# Stepwise changes to a minibinder against a Mycobacteriaceae transcriptional regulator

Target, a transcriptional regulator from Mycobacteriaceae: MTLASDRRPPPPPRRPAPEQRNRGGGPSDGPSGSVPDLDQPVEFWPTAAIRSALQGGDIATWKRIAGALKRDPYGRTARQVEEVLGGTRPYGIAKALWEVLERARTHLDANERAEVARHVRLLIDRSGLAQQEFASRIGVSPEELGGYLDGSTSPTAALMIRIRRLSDRFVKVKSGPAAESN

Starting binder: GLSKEEKKKLIKETKKFLKKLIIFLKQIFKEEIEEAKGESEEAIEKLKERNKKFLEEFKKDGKEYLEEIASAN

Structure prediction before any mutation:
Amino acid sequence: MTLASDRRPPPPPRRPAPEQRNRGGGPSDGPSGSVPDLDQPVEFWPTAAIRSALQGGDIATWKRIAGALKRDPYGRTARQVEEVLGGTRPYGIAKALWEVLERARTHLDANERAEVARHVRLLIDRSGLAQQEFASRIGVSPEELGGYLDGSTSPTAALMIRIRRLSDRFVKVKSGPAAESN
Amino acid sequence: GLSKEEKKKLIKETKKFLKKLIIFLKQIFKEEIEEAKGESEEAIEKLKERNKKFLEEFKKDGKEYLEEIASAN
Repeated sequence: MTLASDRRPPPPPRRPAPEQRNRGGGPSDGPSGSVPDLDQPVEFWPTAAIRSALQGGDIATWKRIAGALKRDPYGRTARQVEEVLGGTRPYGIAKALWEVLERARTHLDANERAEVARHVRLLIDRSGLAQQEFASRIGVSPEELGGYLDGSTSPTAALMIRIRRLSDRFVKVKSGPAAESN
Repeated sequence: GLSKEEKKKLIKETKKFLKKLIIFLKQIFKEEIEEAKGESEEAIEKLKERNKKFLEEFKKDGKEYLEEIASAN
């Protein structure tokens, strides 16, 4: 799987201190009633704590947030960070965290396609069918099935059901001696 | 509007903040390279080049941002 994120068109001149104060250096005082226990994992932080940490936190705090993004790039923390960053022009901590998030998502997506590929391989092996015949029976070209197997693409959820049903129907009853009666 | 003193302080603090960001990015990229140790040499070199380019652009953008502050008002 490629490590390349999409390149963006070159950004226009950066907005000067634009719609928001993206300067950290701010105090780390959030609203008193919502200040979290910073010893808790970032996954438990409210959005206000994330905003406060990005505005005035230190490198250690930023690394904790980046770690949470890497562990679960589509989860709650990732959505909180997206909300805090809000589609602003990506410079400063915003640009750094968007890059971390995009890389984490690219990695997860590739790993998930590889996991699906392994599952498809198992189902074909269980069926005892040659790969070309399996493709024909589920209604895809050999090239399409090849993409599922190398992880470049994945079947739709509905197609995975069809793949599973075909495999079940052709369970490797002929994997034993020809007398493997089922 | 910012006074001259406020602008000078802002530039100083912005430089300090940008330096922290560069350190942060370097640490993140170092960890990424360590995590990629099982990849091919070609994949690792592409990742290093991507990281180098990102840092170069980040530093360039930071310099431009500082110049915008200096010329504002």

Binding was never measured; all structures and effects described here came from computational prediction.

## Step 1: F24->Y + R50->N

F24, on the binder's first helix, lay against target I59, W62, K63, A66, I93, A96 and L97. R50, on the second, formed a salt bridge with target E99 and leaned on R103. Against the baseline, here the starting design, the variant came second in predicted binding. The pose shifted, Y24 kept only target W62 and K63, and N50 made no lasting contact. A hydroxyl may suit this largely nonpolar patch poorly, and asparagine was probably too short.

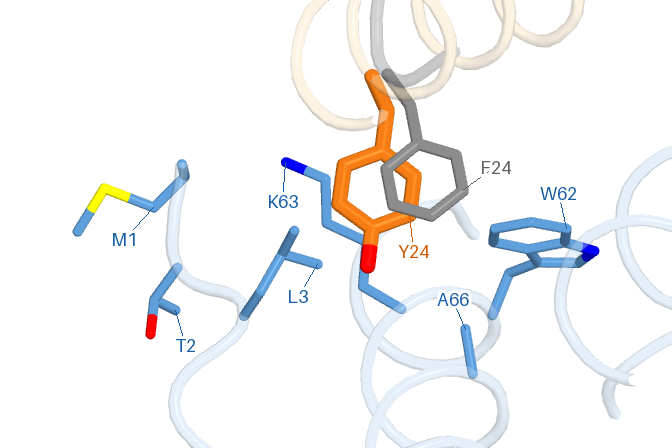
F24->Y near target W62, K63 and A66, with the old binder overlaid on the new pose (old side chain gray, new orange, target residues blue). The close-ups each come from a single predicted structure, whose polar contacts are dashed; the text counts only contacts that most of the models share.

## Step 2: F54->Q + D61->E

On the second helix, F54 rested on target K95 and E99, while D61 touched Y91 and paired with K95. Once these changes were introduced, the modelled binder became much weaker. The pose moved, though E61 kept the same partners. Q54 hydrogen-bonded to target E99 and R103 but left K95, suggesting that polar bonds could not replace the ring's packing.

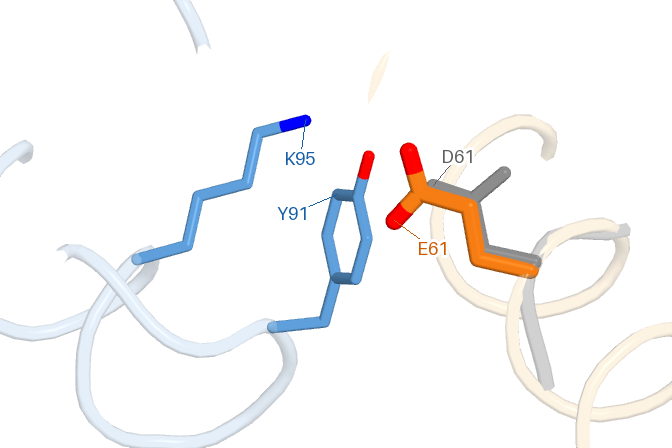
D61->E beside target Y91 and K95, with the old binder overlaid on the new pose.

## Step 3: F58->E + Y65->H

Further along that helix, F58 contacted target Y91, G92 and K95, while Y65 only grazed R14, N22 and R23. Relative to the baseline, predicted binding improved greatly, and both changes were carried forward. E58 formed a salt bridge with target K95, and H65 settled against Y91. Either new contact could have contributed.

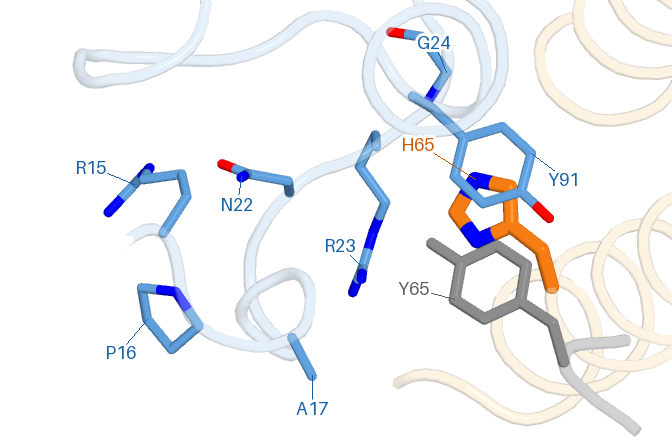
Y65->H with target Y91, N22 and R23.

## Step 4: Q27->K + E58->N

First-helix Q27 hydrogen-bonded to target K63, and E58 held its new salt bridge. The variant was predicted to lose affinity. K27 lay against target I59 and K63 without the hydrogen bond, and N58 hardly reached K95. Both changes made the charge balance less favorable near a target lysine, a plausible cause.

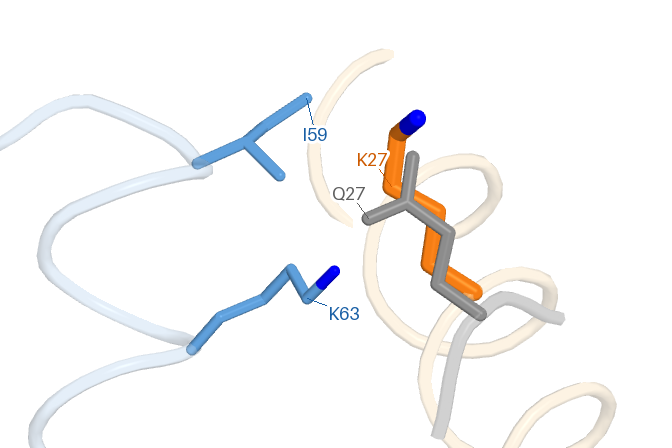
Q27->K beside target I59 and K63.

## Step 5: F29->L + E31->F

On the first helix, F29 brushed target R103 and E31 paired with K63. With these changes, computed affinity fell sharply. L29 still only brushed target R103, while F31 skimmed K70. The lost salt bridge was the clearest difference, although the smaller side chain at 29 may also have mattered.

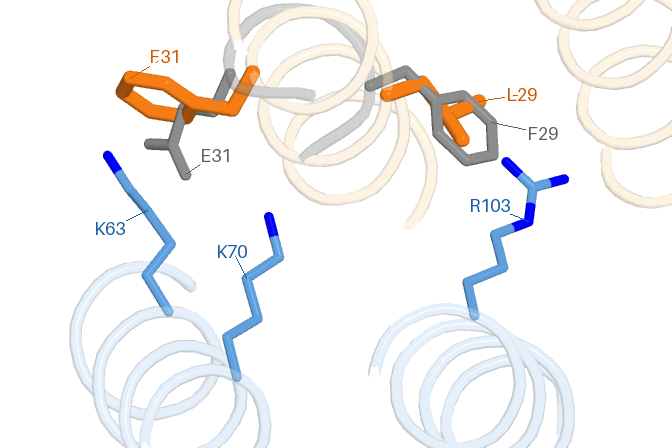
E31->F and F29->L with target K63, K70 and R103.

## Step 6: E31->Q + F54->Q

E31 paired with target K63, and F54 now covered K95, A96 and E99. In predicted binding, the baseline had the advantage over this variant. Neutral Q31 lost the salt bridge. Q54 touched target E99 and hydrogen-bonded to R103, but left K95 and A96; binder E58 also lost its bridge. Removing either the charge or the ring could explain the decline.

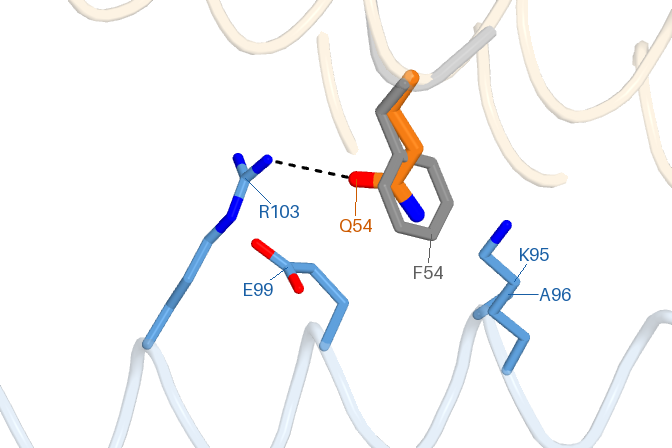
F54->Q near target K95, A96, E99 and R103, with the old binder overlaid on the new pose.

## Step 7: R50->E + H65->V

R50 bridged to target E99 despite the nearby positive charge of R103, and H65 lay on Y91. Once both were replaced, the binder was predicted to be far weaker. E50 scarcely touched target R103, and V65 had no stable partner. Target E99 may have repelled the glutamate, and valine was probably too short to reach Y91.

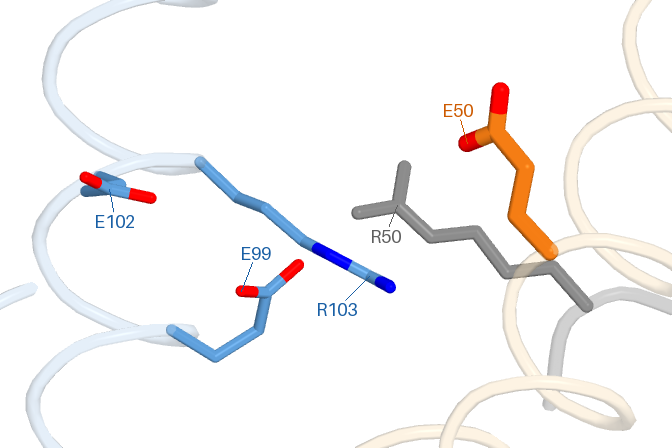
R50->E near target E99, E102 and R103.

## Step 8: E58->F + E68->R

E58 paired with target K95, whereas E68, late in the second helix, had no consistent contact. Modelled binding improved, and this variant became the baseline. The restored F58 packed against target G92 and K95, while R68 remained unengaged. Binder F17 also gained target P90, and F24 gained L97 and V100. The ring seemed to fit better than glutamate, pointing to H65 as the likelier benefit in step 3, though R68 could have acted indirectly.

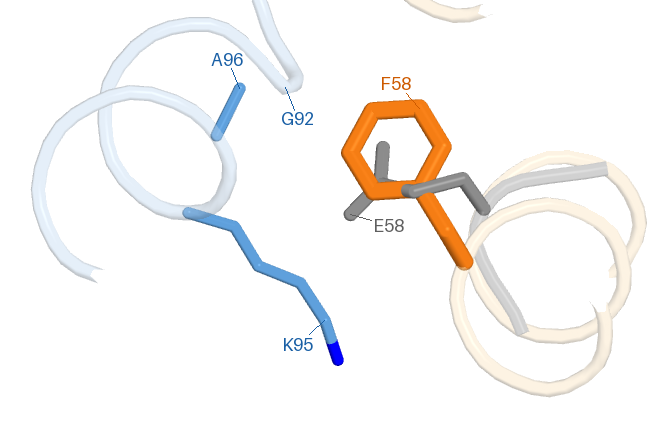
E58->F with target G92, K95 and A96.

## Step 9: F54->E + F58->N

These neighboring rings covered target G92, K95 and E99. The variant was predicted to lose much of the baseline's affinity. E54 sat near the like charge of target E99, N58 barely met K95, and several first-helix contacts disappeared. Repulsion probably compounded the loss of packing.

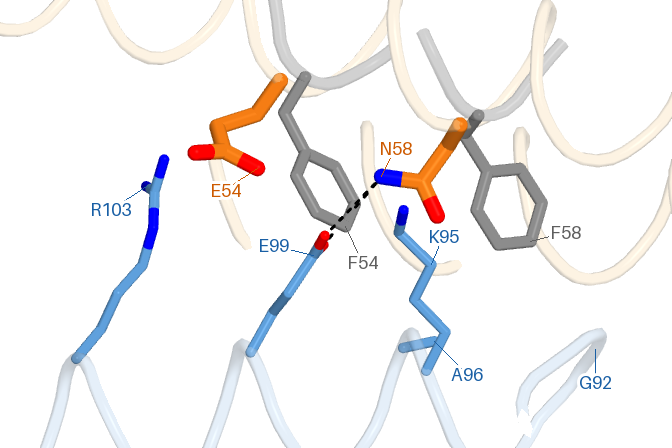
F54->E and F58->N near target G92, K95 and E99.

## Step 10: N51->D + F54->Y

Second-helix N51 hydrogen-bonded to target R103, and F54 lay across K95 and E99. Where these changes were made, predicted affinity dropped steeply. D51 gained a salt bridge with target R103 and Y54 a hydrogen bond to the K95 backbone, but packing on K95 and binder R50's bridge to E99 were lost. The new polar contacts apparently did not repay those losses.

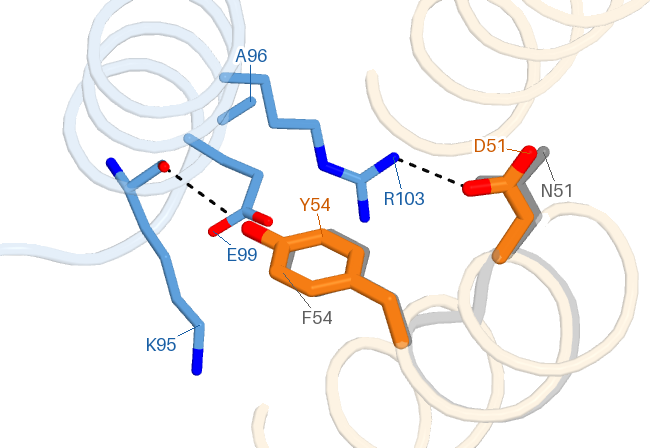
F54->Y and N51->D near target K95, E99 and R103, with the old binder overlaid on the new pose.

## Step 11: Q27->L + R50->K

Q27 hydrogen-bonded to target K63, and R50 bridged to E99. Variant and baseline roughly tied in computed binding, so the baseline stayed. L27 and K50 lost those bonds but still packed against target K63 and R103, respectively. Neither bond appeared essential, though a new bridge from binder E31 to target K70 may have compensated.

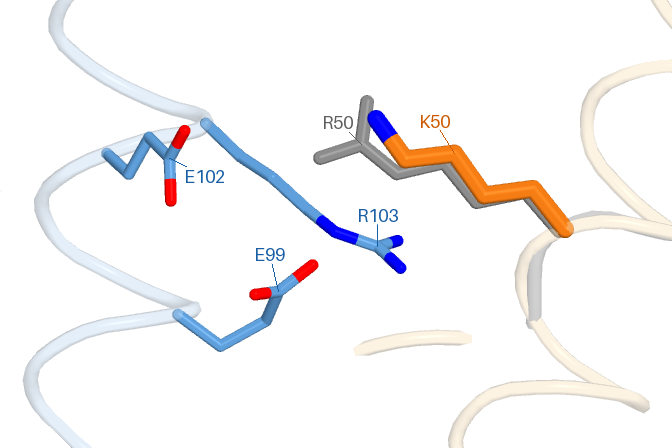
R50->K near target E99, E102 and R103.

## Step 12: L18->Y + F29->E

On the first helix, L18 touched target Y91 and F29 rested on R103. With both changes in place, the modelled binder became much weaker. The pose shifted, Y18 merely grazed target G92, and E29 found no lasting partner. Tyrosine may have been too bulky, and glutamate did not replace the ring's contact with arginine.

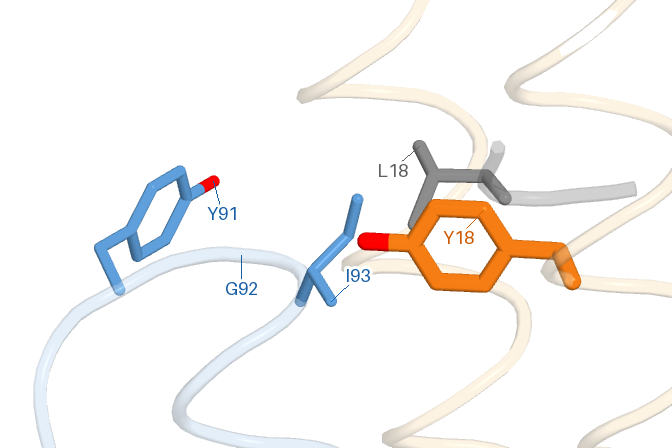
L18->Y with target Y91, G92 and I93.

## Step 13: F17->Y + L21->R

These first-helix residues both packed against target W62 and I93, with F17 also reaching P90 and L21 reaching G92. Predicted binding deteriorated severely. The variant could not be placed reliably, leaving its contacts unknown. Forcing a charge and a hydroxyl into this hydrophobic patch was a likely cause.

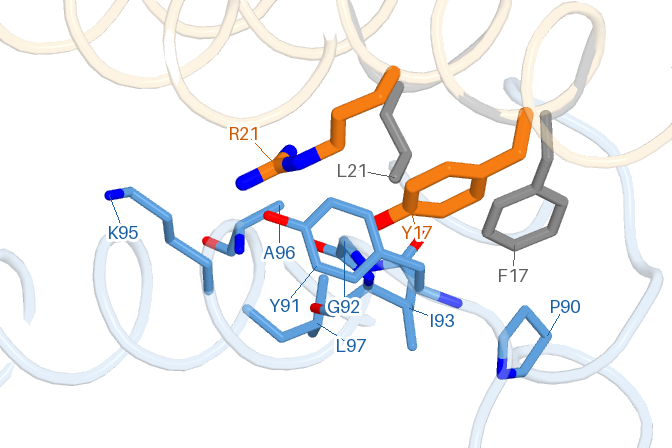
L21->R and F17->Y near target P90, G92 and I93, with the variant overlaid on the earlier pose.

## Step 14: R50->K + G62->N

R50 bridged to target E99, while binder G62, on the second helix, hardly touched target Y91. The variant was expected to keep about the same affinity and was not carried forward. N62 stayed peripheral, and K50 again kept its packing on target R103 without the bridge. Binder E57 gained a bridge to target K95. Lysine's length and charge seemed sufficient at 50.

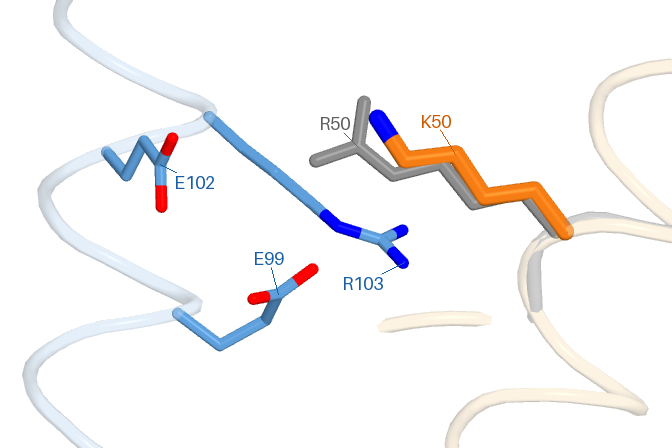
R50->K alongside target E99, E102 and R103.

## Step 15: L21->I + F58->E

L21 contacted target W62, G92 and I93, and F58 covered G92 and K95. With these changes, predicted affinity declined. I21 kept the same partners, but E58 only skimmed its own, and binder F17 and L18 lost contacts. This again suggested a preference for the ring at 58, although isoleucine's different branching may have contributed.

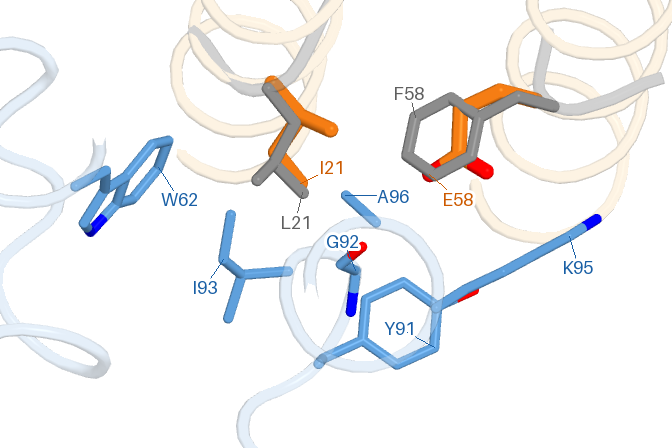
L21->I and F58->E with target W62, G92, I93 and K95.

## The final design

The best design came from step 8 and differed from the start by Y65->H + E68->R. It was predicted to bind far better than the start, with a confidently modelled interface.

Final binder: GLSKEEKKKLIKETKKFLKKLIIFLKQIFKEEIEEAKGESEEAIEKLKERNKKFLEEFKKDGKEHLERIASAN

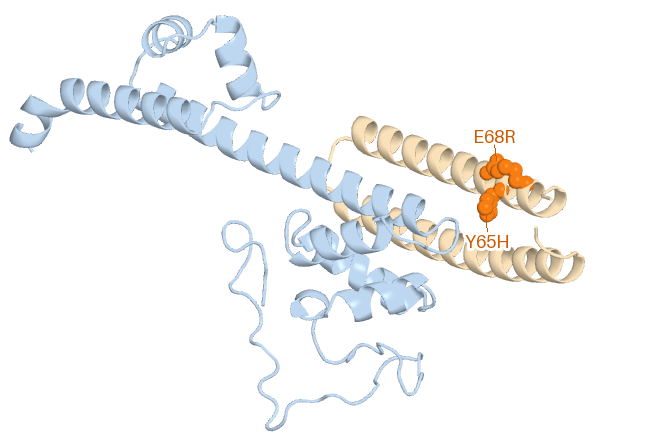
The final complex, with the target pale blue, the binder pale orange and the changed side chains as orange spheres.

## What this target wants

Because changes came in pairs, each position's preference remained an inference. The predictions favored hydrophobic F17, L21 and F24 against the patch around target W62, with L18 on target Y91. On the second helix, they favored phenylalanines at 54 and 58 along target G92, K95 and E99, and histidine at 65 against Y91.

Around this core, the preferred binder had F29 on target R103, an acid at 31 for K63, and a long, positive side chain at 50. Binder positions 27 and 62 tolerated leucine and asparagine, respectively. The predictions argued against adding hydroxyls or charges to the core, placing acids near target E99, and trading aromatic packing for extra polar bonds.